Q: The target is a SchA/CurD-like domain-containing protein from Actinomycetes: MTQVAAIAWTFRRECRNEVENLLLRYPPPDSLQITDDDGNVVGRMLATAVFLRDNLVVRVMEFEGPLPELLRQKSMESTHAEIDRALQQYLEKPADLSTPEGFRTFFADSAMRCLYFRKPAQDPTGAIAR

The starting antibody Fv, with heavy and light chains each numbered sequentially, is: VH: QVQLQESGPGLVKPSETLSLTCTVSGFVGGNPTRHWVRQAPGKGLEWLGVIYRSGKTHYNTPFTSRLTISVDTSKNQFSLKLSSVTAADTAVYYCARQGGNRLEHWGQGTLVTVSS VL: EIVLTQSPDFQSVTPKEKVTITCRASQSVENDLHWYQQKPDQSPKLLIKHTTYLESGIPSRFSGSGSGTDFTLTINSLEAEDAATYYCQQSQNKPWTFGQGTKLEIK

Folding the sequences together gives this model.
């Protein structure tokens, strides 16, 4: 079951260059697999995008599997956590990105309500979705 | 920053149990998943198994009946026991810590010789 | 179990040359393919993660490419310190497996 999640947050306007440089350093996910604490594969990352406009950042993730396990995994990824902590100093609304709990709270506070998610059908014998 | 060090006897007699300990220091946050890998002299790397943060284990198929990996969190250590050893188990044994889904931190390795 | 086959097993190379090592997986590992360097009497060191991404501190002369079942490690201008054995490793499925290794020696 494919899902999409998005977060939005703002940074101090004078810090645009610093924020953009940090955002460009995000590596791809450590793995496309989403695993639980027992090492079982419970989901999969499909796509991610990060957008910047003025002092607004939007991150979009497309994935399969349980969102709680995705967030747990993301909060523990060392390279992502390092960049998240460095971004902390530029946030307009303060957040503690130095702990997994602070990361998950930030995600919850920044989450956008998905109104709908549509993908064109891929069908060698059928019509293209509109 | 993370450092791993293997310790244990370098000589084990056939049919006995090989026992090694990995001590972890310089801990930073991240994935505490821990692995054992070995390398027979002049040969390639062989993955032995893993112990996850939950304490669950997964062993490589040839070792499922002989291998035990365990953790002592109070000492920042994890251990390997391999029972019923033969000369084929002679190898350098490495402990390793997972980062993401790959082995980012390795110990320096310890040679264990199985000989009568 | 996913078998990784490297080519060549051994190569004697001249400094400054471009070196290519291949790794073929018996089934798709997507991008969950990593490369390690092991110098004599040392433990392995992570070189490239997720097919193409250099680990911190690794020189830019190293690069990785491929996806699915066919992967390549490239050293664009070999230096003497690159004499080592190179291993590919997949983390798509348990058990995790390594290729048999490729030993590079400097001529």
């Amino acid at each position: 079951m494919t899902q999409v999640a998005a977060i939005a947050w703002t940074f101090r306007r004078e810090c645009r260059n610093e924020v953009e440089n940090l955002l460009l350093r995000y590596p791809p996910p450590d793995s496309l697999q989403i695993t639980d604490d027992d090492g079982n594969v419970v989901g999969r990352m499909l796509a991610t995008a990060v957008f910047l406009r003025d002092n607004l950042v939007v991150r979009v993730m497309e994935f399969e599997g349980p969102l709680p396990e995705l967030l747990r995994q993301k909060s523990m990824e060392s390279t992502h956590a390092e960049i998240d902590r460095a971004l902390q100093q530029y946030l307009e609304k303060p957040a503690d990105l130095s702990t997994p709990e602070g990361f998950r709270t930030f995600f919850a506070d920044s989450a956008m309500r998905c109104l709908y998610f549509r993908k064109p059908a891929q069908d060698p014998t059928g019509a293209i979705a509109r | 920053q993370v450092q791993l060090q293997e310790s244990g006897p370098g000589l084990v007699k056939p049919s006995e149990t090989l026992s090694l300990t990995c001590t972890v220091s310089g801990f930073v946050g991240g994935n505490p998943t821990r692995h054992w890998v070995r390398q027979a002299p002049g040969k390639g790397l062989e993955w032995l198994g893993v112990i996850y943060r939950s304490g669950k284990t997964h062993y490589n198929t040839p070792f499922t009946s002989r291998l035990t990996i365990s953790v002592d969190t109070s000492k920042n250590q994890f251990s390997l026991k391999l029972s019923s050893v033969t000369a084929a188990d002679t190898a350098v044994y490495y402990c390793a810590r997972q980062g993401g889904n790959r082995l980012e931190h390795w110990g320096q390795g310890t040679l264990v010789t199985v000989s009568s | 179990e996913i078998v990784l086959t490297q080519s060549p097993d051994f190569q004697s190379v001249t400094p400054k040359e471009k070196v290519t090592i291949t790794c073929r997986a018996s089934q798709s590992v997507e991008n969950d393919l990593h490369w390690y360097q092991q110098k004599p009497d040392q433990s392995p060191k992570l070189l490239i993660k997720h097919t193409t991404y250099l680990e911190s501190g690794i020189p830019s002369r190293f690069s990785g490419s491929g996806s699915g079942t066919d992967f390549t490690l490239t050293i664009n201008s070999l230096e003497a310190e690159d004499a080592a054995t190179y291993y590919c490793q997949q983390s798509q499925n348990k058990p995790w497996t390594f290729g048999q290794g490729t030993k590079l020696e400097i001529k």

A: Every structure and binding outcome here is a computational prediction rather than a measurement.

Q: Step 1 puts phenylalanine in place of heavy Gly29, which has no steady contact; phenylalanine in place of heavy Tyr52, which rests on target Asp38 and Gly39; and isoleucine in place of light His50, which hydrogen-bonds to target Asp30's backbone. Could this cost some grip?

A: No, the predicted grip tightens, and this becomes the incumbent, the base for further mutations. Heavy Phe29 meets target Met76, Glu77, Ala81 and Pro100. That added packing may explain the gain, though no mutation is tested alone.

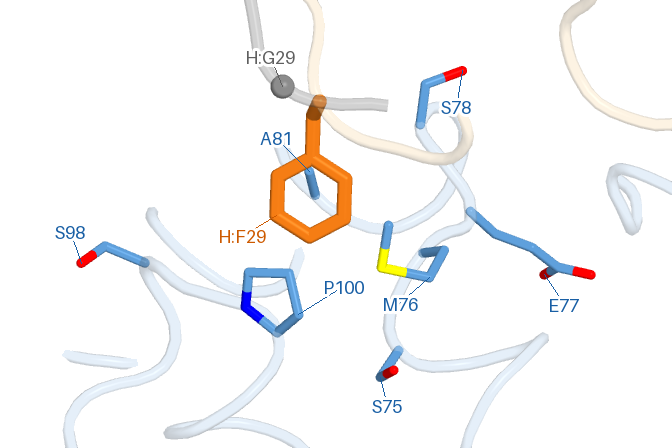
Phenylalanine (orange) in place of heavy Gly29 (gray), with target residues including Met76 and Pro100 in blue. In every panel, a dashed line is a polar contact in that particular model; the text follows the consensus of the predictions, so the two can differ.

Q: Step 2 puts glutamine in place of heavy Asn101, valine in place of heavy Arg102 and phenylalanine in place of light Ser91. The old residues respectively touch target Ser31, salt-bridge to Asp30 and graze Gln33. What is predicted for complex formation?

A: It is predicted to be favoured, and all three mutations carry forward. The pose shifts, heavy Gln101 hydrogen-bonds to target Asp30 and Gln33, and heavy Val102 lies against Asp30. The new fit apparently outweighs the lost salt bridge.

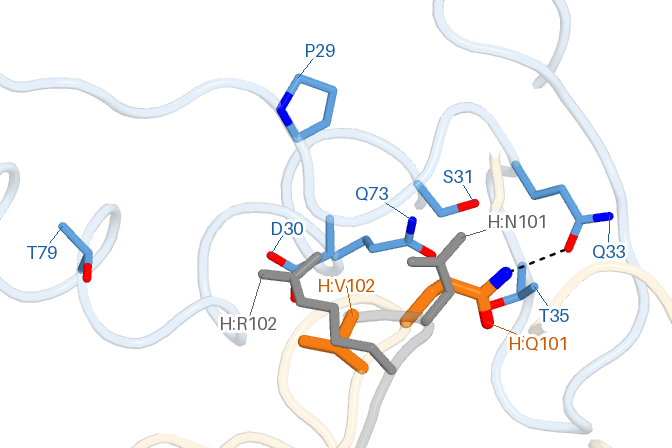
Heavy Gln101 and Val102 replacing asparagine and arginine, with target Asp30, Ser31 and Gln33.

Q: Step 3 puts tyrosine in place of heavy Val102 and histidines in place of light Ile50 and Gln92. The first two touch target Asp30; the third hydrogen-bonds to Gln33. Will this variant bind worse?

A: Yes, it is predicted to. Heavy Tyr102 leaves target Asp30, and two backbone hydrogen bonds to that aspartate disappear. The ring may be too bulky here.

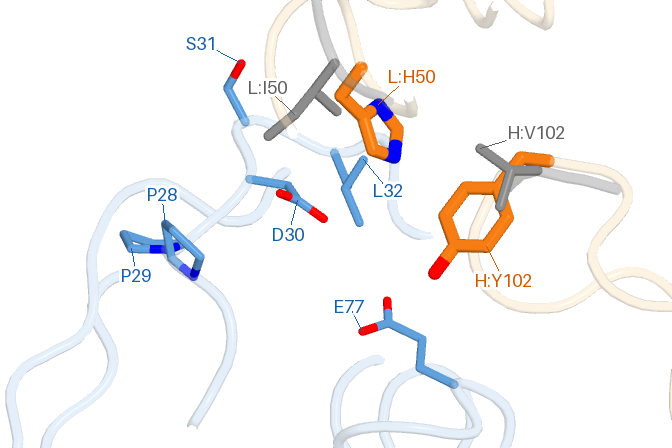
Light His50 and heavy Tyr102 replacing isoleucine and valine, with target Pro28, Asp30 and Glu77.

Q: Step 4 puts methionine in place of heavy Phe52, which covers target Asp38 and Gly39; histidine in place of heavy Gln101, bonded to target Asp30 and Gln33; and threonine in place of light Lys49, salt-bridged to target Asp30. Does binding survive intact?

A: No, predicted binding weakens. Light Thr49 makes no steady contact, and light Glu55 now lies near target Asp30. Trading attraction for repulsion probably contributes.

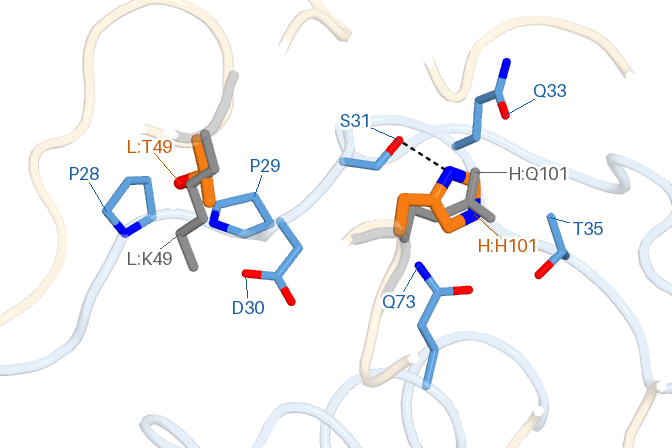
Heavy His101 and light Thr49 replacing glutamine and lysine, with target Asp30, Ser31 and Gln33.

Q: Step 5 puts tyrosine in place of heavy Glu104, hydrogen-bonded to target Ser78, and tryptophan and valine in place of light Ile50 and Tyr53, which together cover target Pro27, Pro28 and Asp30. Does this strengthen binding?

A: No, predicted binding gets far weaker. No reliable pose emerges, so contacts cannot explain why.

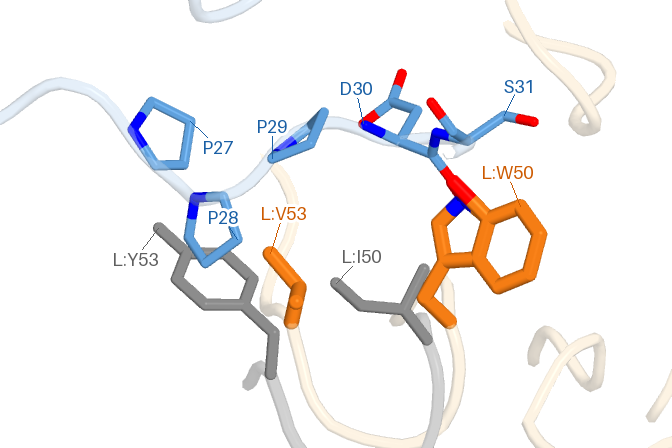
Light Trp50 and Val53 replacing isoleucine and tyrosine, with target Pro27, Pro28 and Asp30.

Q: Step 6 puts valine in place of heavy Phe52, glutamine in place of heavy His105 and leucine in place of light Lys49. The originals respectively cover target Asp38 and Gly39, brush Ser78 and salt-bridge to Asp30. Could the grip suffer?

A: Yes, the modelled grip loosens greatly. Heavy Val52 no longer reaches target Gly39, and light Leu49 touches target Asp30 without pairing with its charge. Both losses may matter.

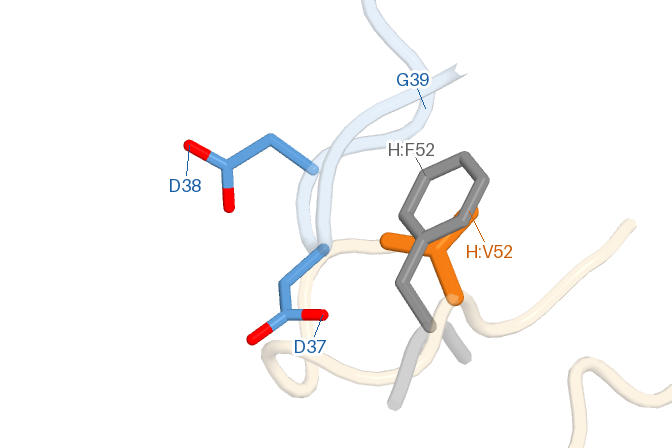
Valine in place of heavy Phe52, with target Asp37, Asp38 and Gly39.

Q: Step 7 puts phenylalanine, threonine and leucine in place of heavy Arg53, Ser54 and Gly99. The arginine salt-bridges to target Asp37 and Glu69, the serine hydrogen-bonds to Asp37 and Asp38, and the glycine skims Asp30, Met76 and Glu77. What happens to complex formation?

A: It is predicted to be strongly disfavoured, with no dependable pose. A hydrophobic ring may suit that acidic patch poorly, but there are no contacts to confirm it.

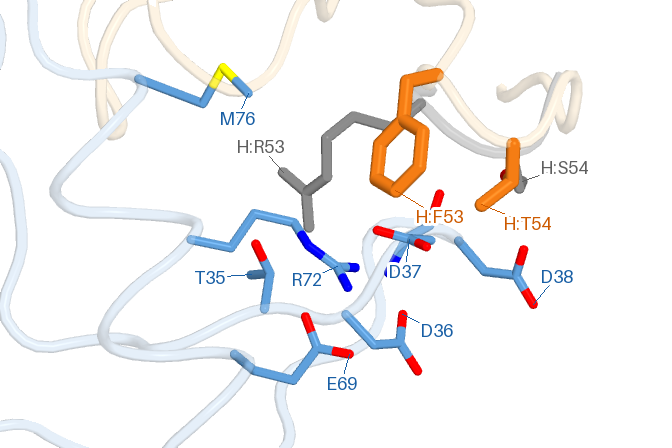
Heavy Phe53 and Thr54 replacing arginine and serine, overlaid on the earlier pose, with target Asp37, Asp38 and Glu69.

Q: Step 8 puts aspartate in place of heavy Val102, against target Asp30; phenylalanine in place of light Tyr53, against target Pro27 and Pro28; and histidine in place of light Lys94, bonded to target Gly39's backbone. Will it bind worse?

A: Yes, far worse in the prediction. Heavy Asp102 sits near target Asp30, probably repelling it. The Pro27 contact and Gly39 bond also go.

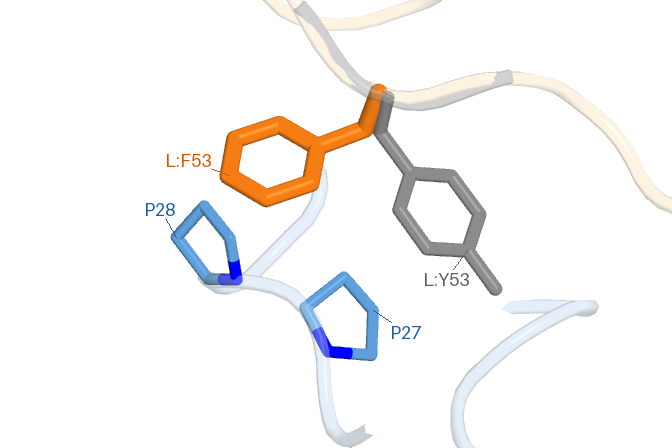
Phenylalanine in place of light Tyr53, with target Pro27 and Pro28 and the old binder overlaid on the new pose.

Q: Step 9 puts arginine and asparagine in place of heavy Phe52 and Arg53, which hold the target's Asp37 to Gly39 loop, and threonine in place of light Asp32, hydrogen-bonded to target Ser31. Does binding come through intact?

A: No, it is expected to weaken. Heavy Arg52 bonds to target Asp38's backbone, but heavy Asn53 has no stable partner. An arginine next door seemingly cannot do the same job.

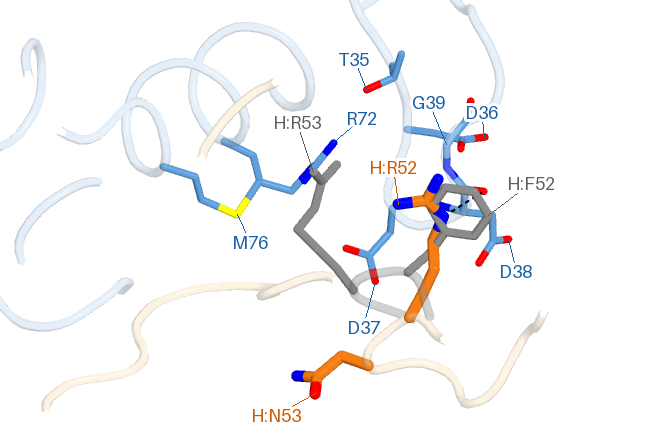
Heavy Arg52 and Asn53 replacing phenylalanine and arginine, with target Asp37, Asp38 and Gly39.

Q: Step 10 puts valine in place of heavy Gly30, which grazes target Met76; serine in place of heavy Arg53, paired with target Asp37 and Glu69; and arginine in place of light Lys49, paired with target Asp30. Is binding strengthened?

A: No, computed binding is much weaker. Light Arg49 keeps its salt bridge, whereas heavy Ser53 offers only hydrogen bonds to target Asp37. Losing the charge and reach of heavy Arg53 is a plausible cause.

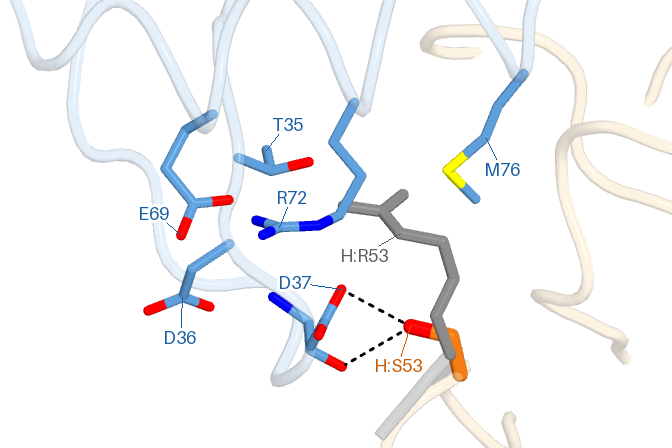
Serine in place of heavy Arg53, with target Asp37, Glu69 and Arg72.

Q: Step 11 restores glycine, tyrosine and arginine in place of heavy Phe29, Phe52 and Val102. The first nestles among target Met76, Leu97 and Phe103, the second covers Asp38 and Gly39, and the third touches Asp30. Could this cost grip?

A: Yes, the predicted grip loosens. Heavy Arg102 regains its salt bridge, but heavy Gly29 only skims the hydrophobic patch, suggesting that the ring's packing matters.

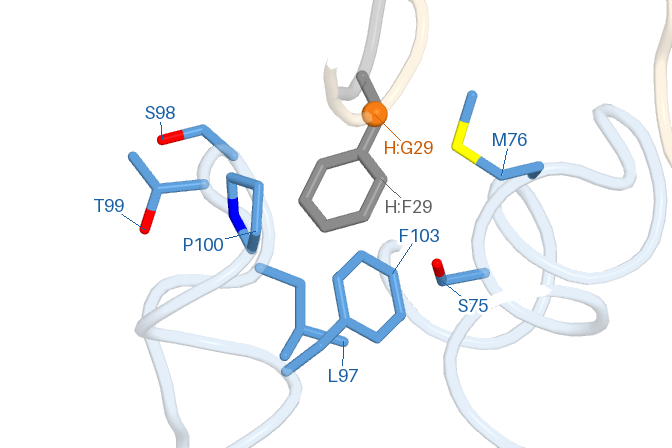
Glycine in place of heavy Phe29, with target Met76, Leu97 and Phe103.

Q: Step 12 puts lysine in place of heavy His105, which brushes target Ser78, and tryptophan and lysine in place of light Ile50 and Tyr53, which line target Pro27, Pro28 and Asp30. How should complex formation respond?

A: It is predicted to be strongly disfavoured, without a trustworthy pose. Both variants with light Trp50 behave this way, hinting at crowding, but both also lose light Tyr53.

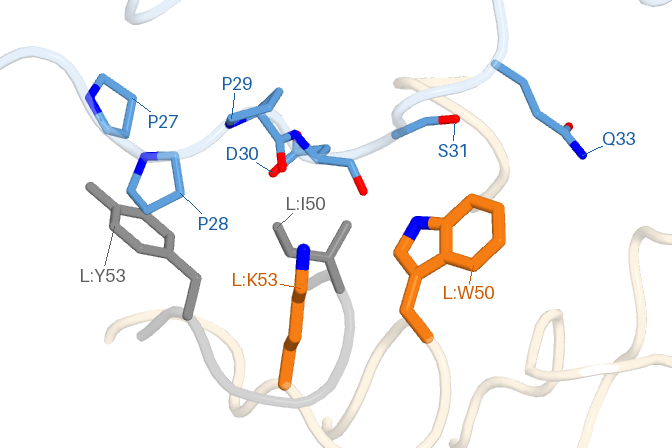
Light Trp50 and Lys53 replacing isoleucine and tyrosine, with target Pro27, Pro28 and Asp30.

Q: Step 13 puts tyrosines in place of heavy Phe52 and His105, and arginine in place of light Ile50. The originals respectively cover target Asp38 and Gly39, graze Ser78, and touch Pro28 and Asp30. Is this going to bind worse?

A: Yes, modelled binding is worse. Light Arg50 bonds to target Pro29's backbone but leaves Pro28, and heavy-chain links to target Asp30, Glu69 and Met76 vanish. One new bond probably cannot compensate.

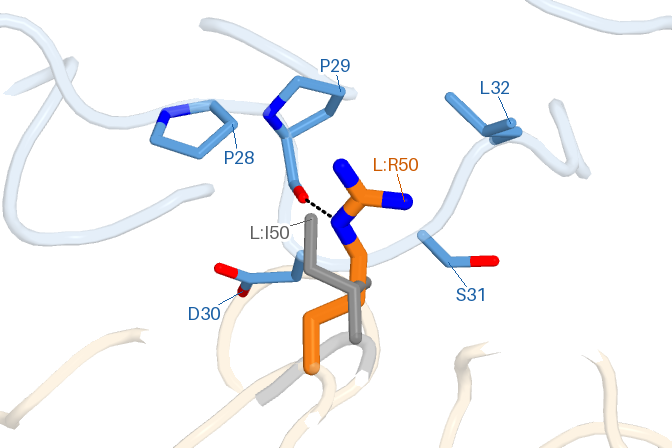
Arginine in place of light Ile50, with target Pro28, Pro29 and Asp30.

Q: Step 14 puts glutamine, histidine and threonine in place of heavy Phe27, Ser54 and His105, which respectively touch target Ser98, hydrogen-bond to Asp37 and Asp38, and brush Ser78. Does binding survive intact?

A: No, it weakens in the prediction. Heavy Gln27 and Thr105 lack steady contacts, while heavy His54 touches target Asp37 without serine's hydrogen bonds. A small hydroxyl side chain likely fits that loop better.

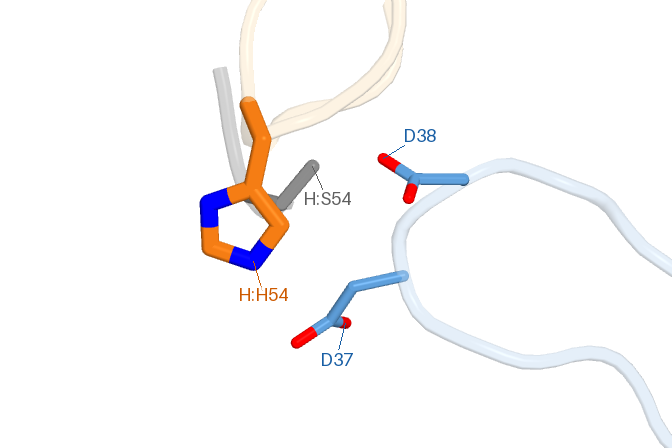
Histidine in place of heavy Ser54, with target Asp37 and Asp38.

Q: Step 15 puts aspartate and glutamate in place of heavy Pro32 and Gln98, neither in steady contact, and asparagine in place of light Asp32, hydrogen-bonded to target Ser31. Does this strengthen binding?

A: Yes, predicted binding strengthens, making this the incumbent. Heavy Asp32 meets target Met76, light Asn32 grazes target Gln33, and heavy Gln101 trades its bonds to target Asp30 and Gln33 for one to Gln73. Removing a light-chain negative charge near the Asp30 loop may help, but the contacts single out no cause.

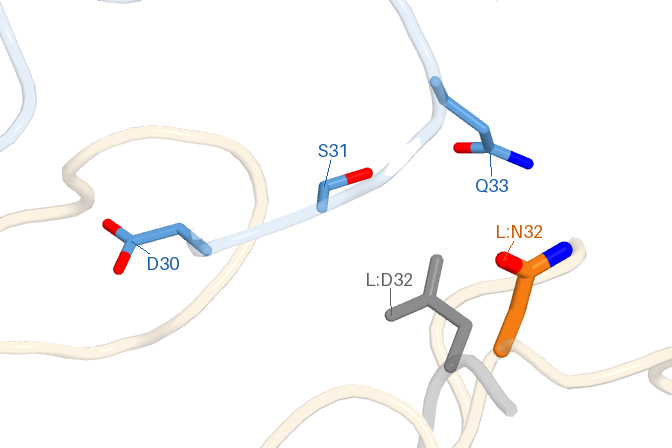
Asparagine in place of light Asp32, with target Asp30, Ser31 and Gln33.

Q: Step 16 puts histidine, serine and asparagine in place of heavy Phe52, Val102 and Glu104. The first covers target Asp38 and Gly39, the others touch Asp30, and the glutamate also contacts Glu77 and Ser78. Could some grip be lost?

A: Yes, the computed grip loosens, although every new residue hydrogen-bonds to the target. Heavy Asn104 gives up target Glu77 and Ser78, and heavy Gly100 loses its backbone bond to target Asp30, perhaps outweighing those gains.

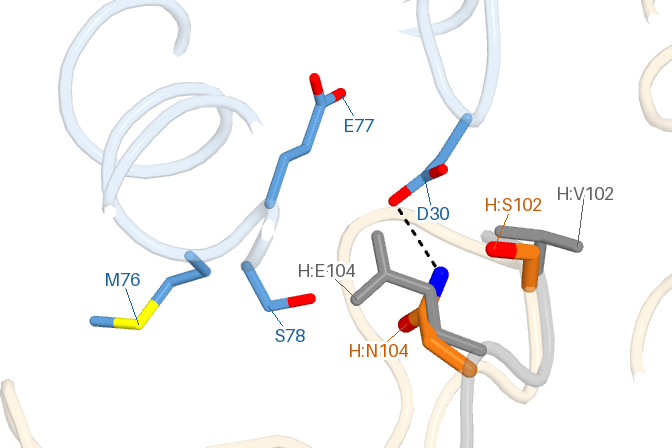
Heavy Asn104 and Ser102 replacing glutamate and valine, with target Asp30, Glu77 and Ser78.

Q: Which design is best overall?

A: The one combining steps 1, 2 and 15, predicted to bind far better than the start, with a confidently modelled interface: VH: QVQLQESGPGLVKPSETLSLTCTVSGFVFGNDTRHWVRQAPGKGLEWLGVIFRSGKTHYNTPFTSRLTISVDTSKNQFSLKLSSVTAADTAVYYCAREGGQVLEHWGQGTLVTVSS VL: EIVLTQSPDFQSVTPKEKVTITCRASQSVENNLHWYQQKPDQSPKLLIKITTYLESGIPSRFSGSGSGTDFTLTINSLEAEDAATYYCQQFQNKPWTFGQGTKLEIK

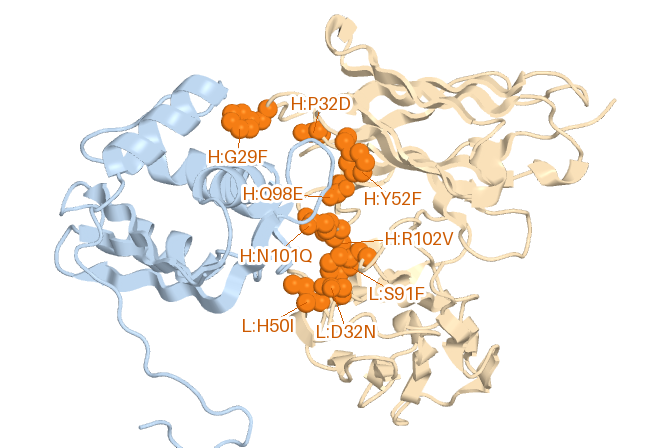
The final complex, with the target pale blue, the binder pale orange and side chains that differ from the start as orange spheres.

Q: What does this target want from a binder?

A: The mutations come in groups, so individual preferences are inferences. The predictions favour a large hydrophobic side chain, heavy Phe29, against target Met76, Pro100 and Phe103. Along the target's acidic Asp37 to Gly39 loop, they favour a ring, a positive charge and a small hydrogen-bonding residue: heavy Phe52, Arg53 and Ser54.

Around target Asp30, they favour a salt bridge from light Lys49, flanked by compact hydrophobic residues, light Ile50 and heavy Val102. Light Tyr53 covers target Pro28, and polar heavy Gln101 reaches target Gln73. The predictions argue against removing the charge of heavy Arg53 or light Lys49, placing an acid at heavy position 102, crowding that site or light position 50 with large rings, and sacrificing established packing or backbone bonds for new side-chain hydrogen bonds.